# Mutations at the interface of an antibody Fv with a heavy-metal-associated domain

A proline, set in a short loop between a glutamate-bearing helix and a strand, marks the site on the target, a heavy-metal-associated domain-containing protein from Pseudomonadota. The binder is an antibody Fv, numbered sequentially along each chain. All structures and binding changes are computed, not measured in the lab.

Target: MTDGAENKVTLKVEGMTCGHCVGRVQKALDAAPGVISAKVDLDSGTAEISYGAETDIAKLAEIVTESGYPAQAA

Starting design: VH: QVQLLESGGGLVQPGGSLRLSCAASGFTFSDYGLSWVRQAPGKGLEWVSGIFPGGGFTYYADSVKGRFTISRDNSKNTLYLQMNSLRAEDTAVYYCARGSEGSLSFSKSGYWGQGTLVTVSS VL: QSVLTQPPSASGTPGQRVTISCSGSSSKFASRYISWYQQLPGTAPKLLIYKNDERPSGVPDRFSGSKSGTSASLAISGLQSEDEADYYCSALDVSTITVVFGGGTKLTVL

Predicted structure:
């Protein structure tokens, strides 16, 4: 028997132009409190995030924006 | 050490234009977001504008949208604010600011210049 | 969510603990990171607290931040005369990617 469903969000992430940019965003999300998993995609300019109760969509958007790439919920 | 030095302030008539500069040193300029924050005499702080490291993403307070343009020249380590259609309420000290530890944008400003005074008066 | 409200003034005596509040008008305030700045007379602002409760290098631990619900607080313990200054809270509005400052609190040390 598992817990309830995961929270998920996709952020639109602007300004990622190379693998280094993706790596910076991925590292910021991997270190963020409450993030279960994150998949950052250069071609679509998105971050798909599964997260728990310790965080929320606005905090995740702020974390990515603070890593140097403007981010908003899609 | 991080240094930010504003220049270009002065007296200007309403409707006039002015360009502020902020010379930066002591850090990899192209890695950081930057902002302008102003303070009218005897008043509180007001964020004016911000720019992301690559220079292609810029944001403005509603009070200055359409009149002010932030830009950066990463080859000269310099931030600019072009101010057009100036009004009396734009009178303020204008600070250049850079993000603090853990921020590559402009949401938290750990390093500030000394400010440059802009006076808009007939 | 674009308005941060602070009391216009606060006071305390040396050695005491004083708190300065910052509140938002939006239900989303609880999910926002709050920063605090000190501005000594005639000087540029200085960052005291970021991410609600973290201190930059060089800021004494007698400055602390907290946040609960629709309110954030800056606490100054062991109050000193040189703490007399204006204090501002600040947040990023993630929907517009703009920064908001509170109106500021003038702290007087009696």
């Amino acid at each position: 028997m598992t817990d309830g469903a995961e929270n998920k969000v996709t952020l639109k992430v602007e300004g990622m132009t190379c693998g280094h940019c993706v790596g910076r965003v991925q590292k910021a999300l991997d270190a963020a409190p409450g993030v279960i998993s994150a998949k950052v995609d250069l071609d679509s300019g998105t971050a798909e995030i599964s997260y728990g109760a310790e965080t929320d969509i606005a905090k995740l958007a702020e974390i990515v924006t603070e890593s140097g790439y403007p981010a908003q919920a899609a | 050490q991080v240094q930010l030095l504003e220049s270009g302030g002065g007296l200007v008539q309403p409707g006039g234009s002015l360009r502020l500069s902020c010379a930066a040193s002591g850090f990899t300029f192209s890695d950081y977001g930057l902002s302008w924050v102003r303070q009218a005499p005897g008043k509180g702080l007001e964020w004016v504008s911000g720019i992301f490291p690559g220079g292609g993403f810029t944001y403005y307070a509603d009070s200055v949208k359409g009149r002010f343009t932030i830009s950066r020249d990463n080859s000269k380590n310099t931030l600019y604010l072009q101010m057009n259609s100036l009004r009396a309420e734009d009178t303020a000290v204008y600070y250049c600011a850079r993000g603090s530890e853990g921020s590559l944008s402009f949401s938290k400003s750990g390093y500030w210049g000394q400010g440059t005074l802009v006076t808009v008066s007939s | 969510q674009s308005v941060l409200t602070q009391p216009p003034s606060a006071s305390g005596t040396p050695g005491q603990r004083v708190t300065i509040s910052c509140s938002g008008s939006s239900s989303k305030f609880a999910s926002r990171y709050i920063s605090w700045y000190q501005q000594l007379p005639g000087t540029a602002p200085k960052l005291l607290i970021y991410k609600n409760d973290e201190r930059p290098s060089g800021v004494p631990d007698r400055f602390s931040g907290s946040k609960s619900g629709t309110s954030a607080s800056l606490a100054i313990s062991g109050l000193q005369s040189e703490d007399e200054a204006d204090y501002y809270c600040s947040a990023l509005d993630v929907s517009t990617i703009t920064v908001v400052f509170g109106g500021g609190t003038k702290l007087t040390v009696l």

Binder residues carry the prefix VH or VL, and target residues have none. Initially the proline, P70, is surrounded by VH F52, VH F57, VH Y59 and VL I97. On the helix, CDR-H3 meets E66, while CDR-L1 and CDR-L3 meet E62. Each mutant is built on the running best, which begins as the starting design.

## CDR-H2 at the proline loop

Relative to the running best, VH F52→L is predicted to bind far worse. The phenylalanine lies against T65, G68 and P70, whereas the mutant cannot be placed reliably on the target. Leucine is also hydrophobic, which suggests that the size and flat face of the ring matter here.

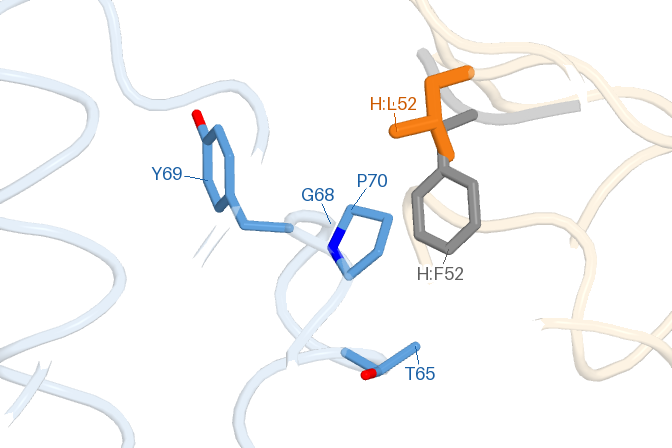
VH F52→L beside T65, G68, Y69 and P70, with the old side chain gray, the new one orange and target residues blue. These views use one predicted model apiece and draw its polar contacts as dashes; a bond that most other predictions lack is treated as absent in the text.

If VH F52→P is engineered into this binder, the target is expected to find it a far looser partner. Again no dependable binding mode emerges. Proline lacks the reach of phenylalanine and restricts the backbone, so it may both vacate the patch and distort CDR-H2.

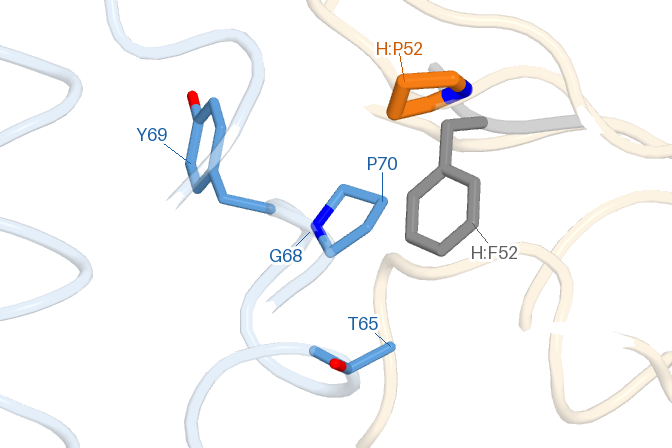
VH F52→P with target residues T65, G68, Y69 and P70.

## The helix and adjoining strand

VH L104→E/VL Y33→H weakens the modelled association with the target. In the running best, VH L104 touches R24 and S67 and shares a backbone hydrogen bond with E66, while VL Y33 rests on K59 and E62. The mutant's placement is uncertain. Lost nonpolar surface, or added negative charge near an acidic helix, could be responsible, but the two mutations cannot be judged separately.

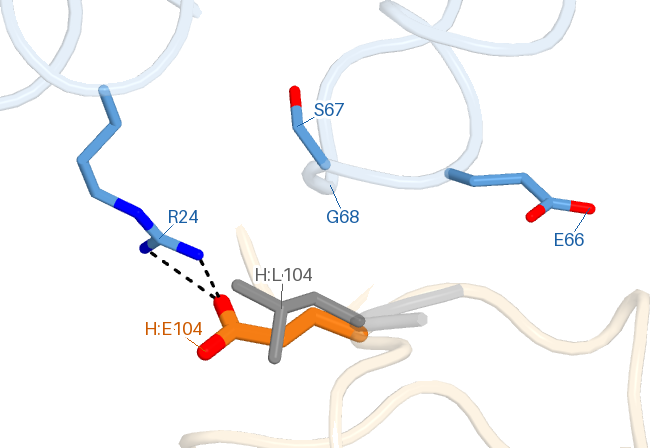
VH L104→E with target residues R24, E66, S67 and G68.

For the VL I97→M mutant, the interface is predicted to bind better. Isoleucine touches P70 and Q72; methionine keeps both and reaches T65 and A71 as well. Its longer, unbranched side chain probably fits more easily between helix and strand. Elsewhere, VH P53 meets G68, and backbone hydrogen bonds link VL A30 to K59 and VL V94 to Q72. The mutation is carried forward.

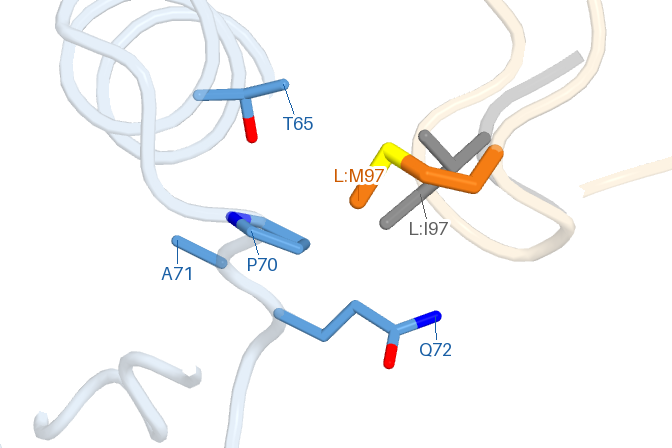
VL I97→M with target residues T65, P70, A71 and Q72.

## Aromatic side chains around P70

Following VH Y59→R, the target is expected to be bound far worse than by the running best. The tyrosine only grazes P70. Arginine makes no consistent target contact, and VH F57 loses touch with G15. So slight an original contact hardly explains the penalty; the tyrosine may instead support neighbouring binder residues.

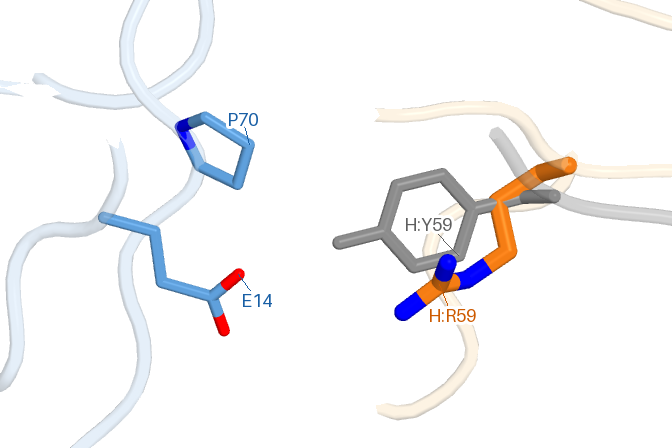
VH Y59→R with target residues E14 and P70.

On this prediction, VH F52→Y/VL L92→Y would make binding much weaker. The original residues cover the T65, G68 and P70 patch and E62, respectively, and the mutant yields no trustworthy complex. Either the added hydroxyl in VH or the larger side chain in VL could crowd the interface, but neither is tested alone.

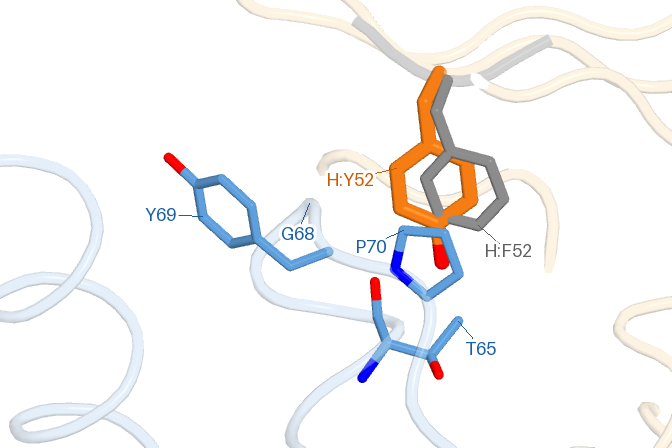
VH F52→Y, laid onto the earlier design's pose, with T65, G68, Y69 and P70.

Relative to the running best, VH F52→Q is predicted to bind far worse. A flexible polar amide replaces the ring over T65, G68 and P70, and the binding mode becomes uncertain. Together with the leucine and proline mutants, this suggests that the exposed glycine backbone and proline ring suit a flat, nonpolar partner.

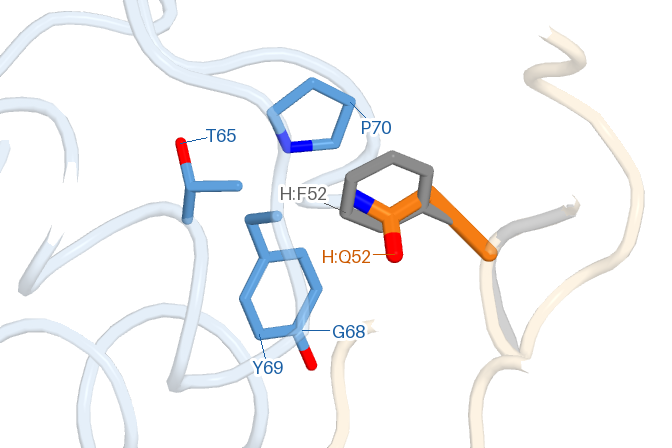
VH F52→Q, laid onto the earlier design's pose, with T65, G68, Y69 and P70.

With VH F57→P engineered in, the target is expected to find the binder an essentially unchanged partner. Proline retains contact with E14 and P70 but not G15, and the hydrogen bond from VL A30 to K59 disappears. An aromatic ring thus seems dispensable at this position. With no clear gain, the running best keeps phenylalanine.

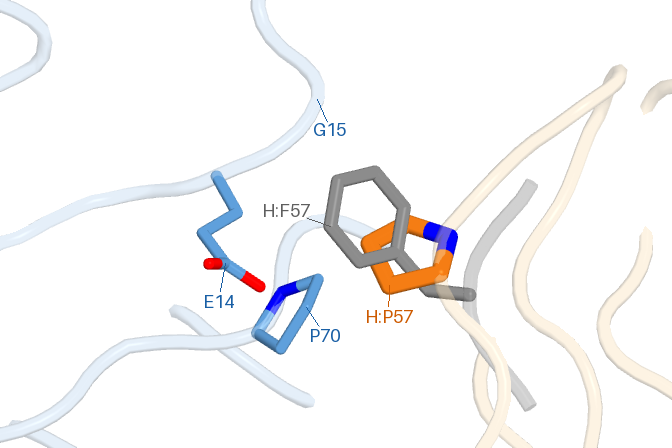
VH F57→P with target residues E14, G15 and P70.

## Polar contacts along the helix and its flanks

VH K108→F greatly weakens the computed association. Lysine lies against E66 in the running best, and the mutant has no well-defined position on the target. A rigid, uncharged ring is plausibly a poor match for a surface carrying both E62 and E66.

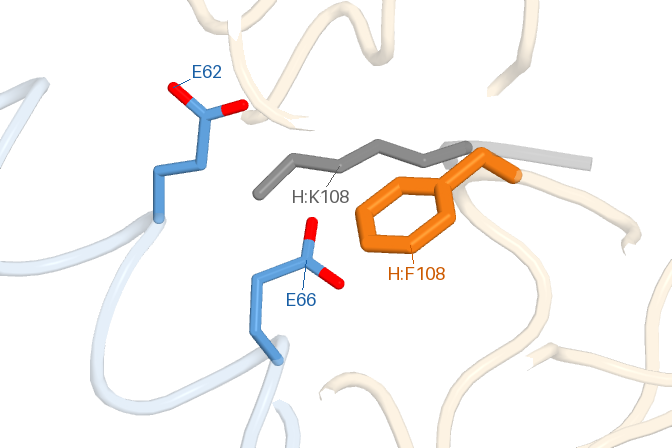
VH K108→F with target residues E62 and E66.

For the VL S31→Y mutant, the modelled interface binds worse. Serine forms a hydrogen bond with D56, whereas tyrosine finds no lasting contact, and the bond from VL A30 to K59 is also lost. Both side chains have a hydroxyl, but tyrosine probably holds it too far from the backbone to serve the same partner.

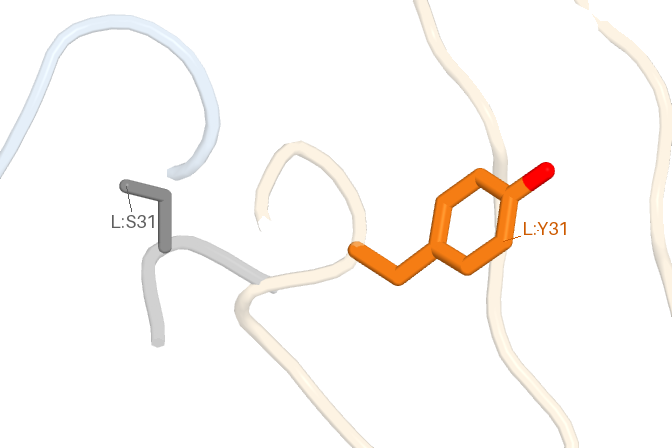
VL S31→Y, with the old binder laid onto the new pose and no target residue close enough to be drawn.

Following VL S95→E/VL M97→G, the target is predicted to be bound far worse. Neither new residue engages it consistently. The backbone hydrogen bond from VL S95 to Q72 goes, as does methionine's packing against T65, P70, A71 and Q72. VL V94 also loses its bond to Q72, and VH S105 its contact with T65. Removing the methionine side chain is a likely cause, although the glutamate may contribute.

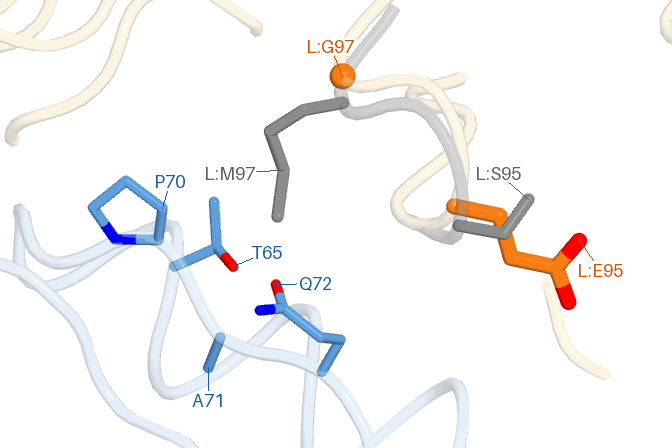
VL S95→E/VL M97→G with target residues T65, P70, A71 and Q72.

On this prediction, VH S105→E/VH S107→Y would make binding much weaker. Both serines form hydrogen bonds with E66, and VH S105 also touches T65. The mutant cannot be positioned with confidence. Charge repulsion from the glutamate and crowding by the tyrosine are both plausible, and their effects are not separated.

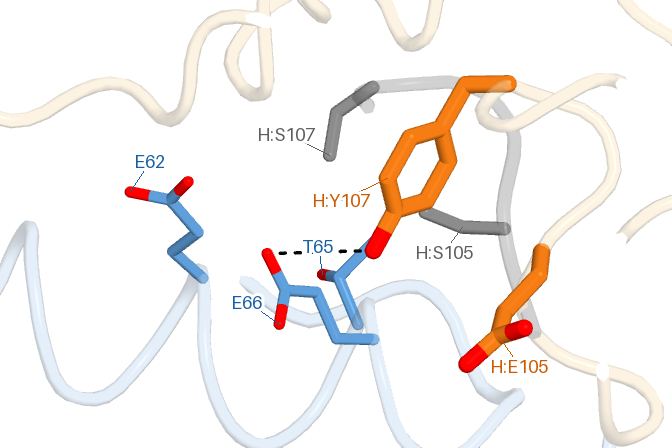
VH S105→E/VH S107→Y with target residues E62, T65 and E66.

## The edge of CDR-H2

Relative to the running best, VH Y59→G is predicted to bind far worse. The faint contact with P70 vanishes, and VH K108, in another loop, no longer meets E66. Arginine and glycine at this position both disturb contacts made by other residues, consistent with the tyrosine helping to hold the binding surface in shape.

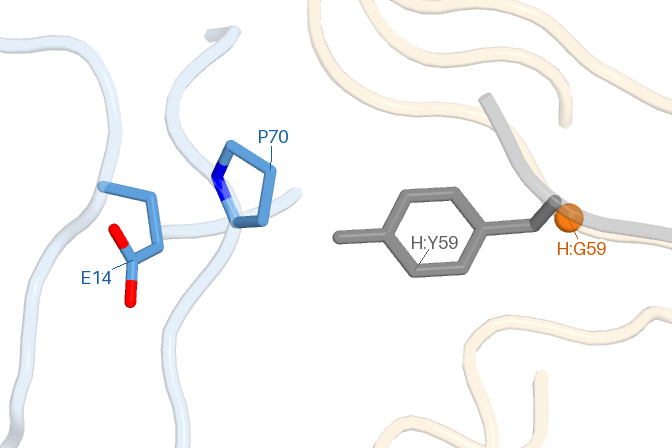
VH Y59→G with target residues E14 and P70.

## The helix face around E62

If VL V94→R is introduced, the target is expected to find the binder a much looser partner. Valine sits against A61 and E62, with a backbone hydrogen bond to Q72, while the mutant gives no reliable complex. Despite the nearby negative charge, arginine may simply be too long for a space that suits a compact side chain.

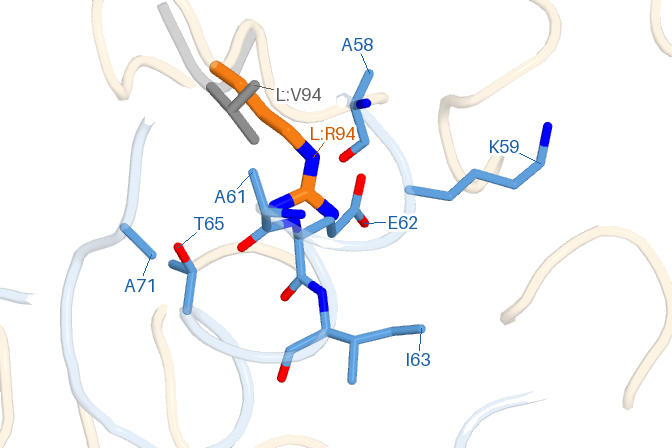
VL V94→R, laid onto the earlier design's pose, with surrounding target residues including A58, A61, E62 and T65.

VL Y33→F strengthens the predicted association. The ring stays on K59 and E62 and now also meets I63, although the hydrogen bond from VL A30 to K59 is lost. Removing the hydroxyl probably lets the ring settle against a nonpolar part of the helix. The mutation joins VL I97→M in the running best.

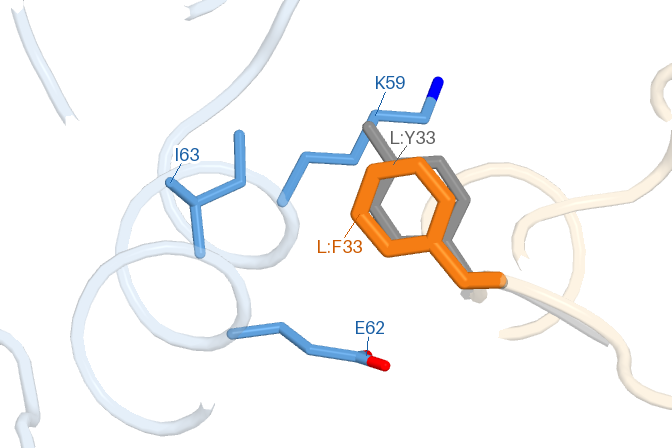
VL Y33→F with target residues K59, E62 and I63.

For the VH S105→G/VH K108→R mutant, the computed interface binds better. Arginine keeps lysine's contact with E66 and adds a salt bridge to E62. Glycine only brushes T65, E66 and G68, and the hydrogen bonds from VH S105 and VH S103 to E66 are lost. The salt bridge may outweigh those losses, or glycine may let the loop adjust; neither mutation is tested alone. Both are carried forward.

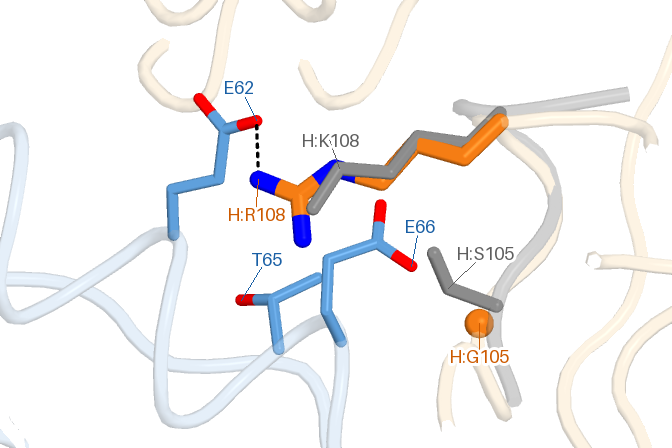
VH S105→G/VH K108→R with target residues E62, T65 and E66.

## The whole interface

The best design overall carries VH S105→G/VH K108→R/VL Y33→F/VL I97→M. It is predicted to bind far better than the starting design, and its confidently modelled interface also includes a salt bridge between VH D31 and R24.

Final design: VH: QVQLLESGGGLVQPGGSLRLSCAASGFTFSDYGLSWVRQAPGKGLEWVSGIFPGGGFTYYADSVKGRFTISRDNSKNTLYLQMNSLRAEDTAVYYCARGSEGSLGFSRSGYWGQGTLVTVSS VL: QSVLTQPPSASGTPGQRVTISCSGSSSKFASRFISWYQQLPGTAPKLLIYKNDERPSGVPDRFSGSKSGTSASLAISGLQSEDEADYYCSALDVSTMTVVFGGGTKLTVL

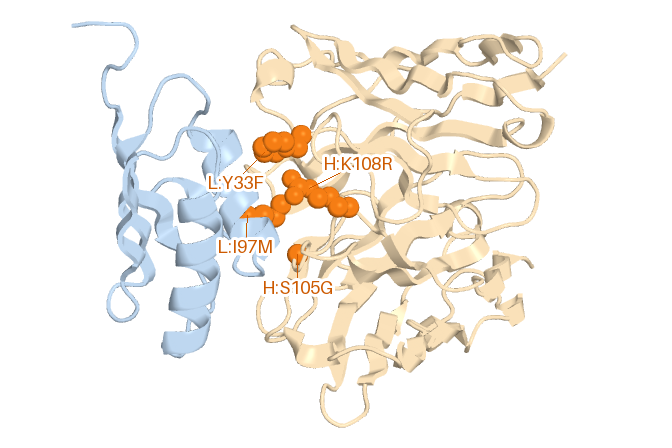
The final complex, with the target pale blue, the binder pale orange and side chains that differ from the start as orange spheres.

Around P70, the predictions favor phenylalanine at VH 52, a long, flexible methionine at VL 97, and tyrosine at VH 59, apparently as structural support. VH 57 tolerates proline. Along the helix, they favor a ring without a hydroxyl at VL 33, a compact valine at VL 94, and a positive charge facing E62 and E66, best seen with arginine at VH 108 alongside glycine at VH 105. A small hydrogen-bonding serine at VL 31 suits D56. They also support keeping VH L104 and VH S107, though only on the evidence of double mutants.

The predictions argue against replacing VH F52 or VH Y59, putting bulky side chains at VL 31 or VL 94, and trading the charge at VH 108 for an aromatic ring. Added glutamate also warrants caution against this acidic site: every mutant carrying one is predicted to bind worse, although always in company with a second mutation.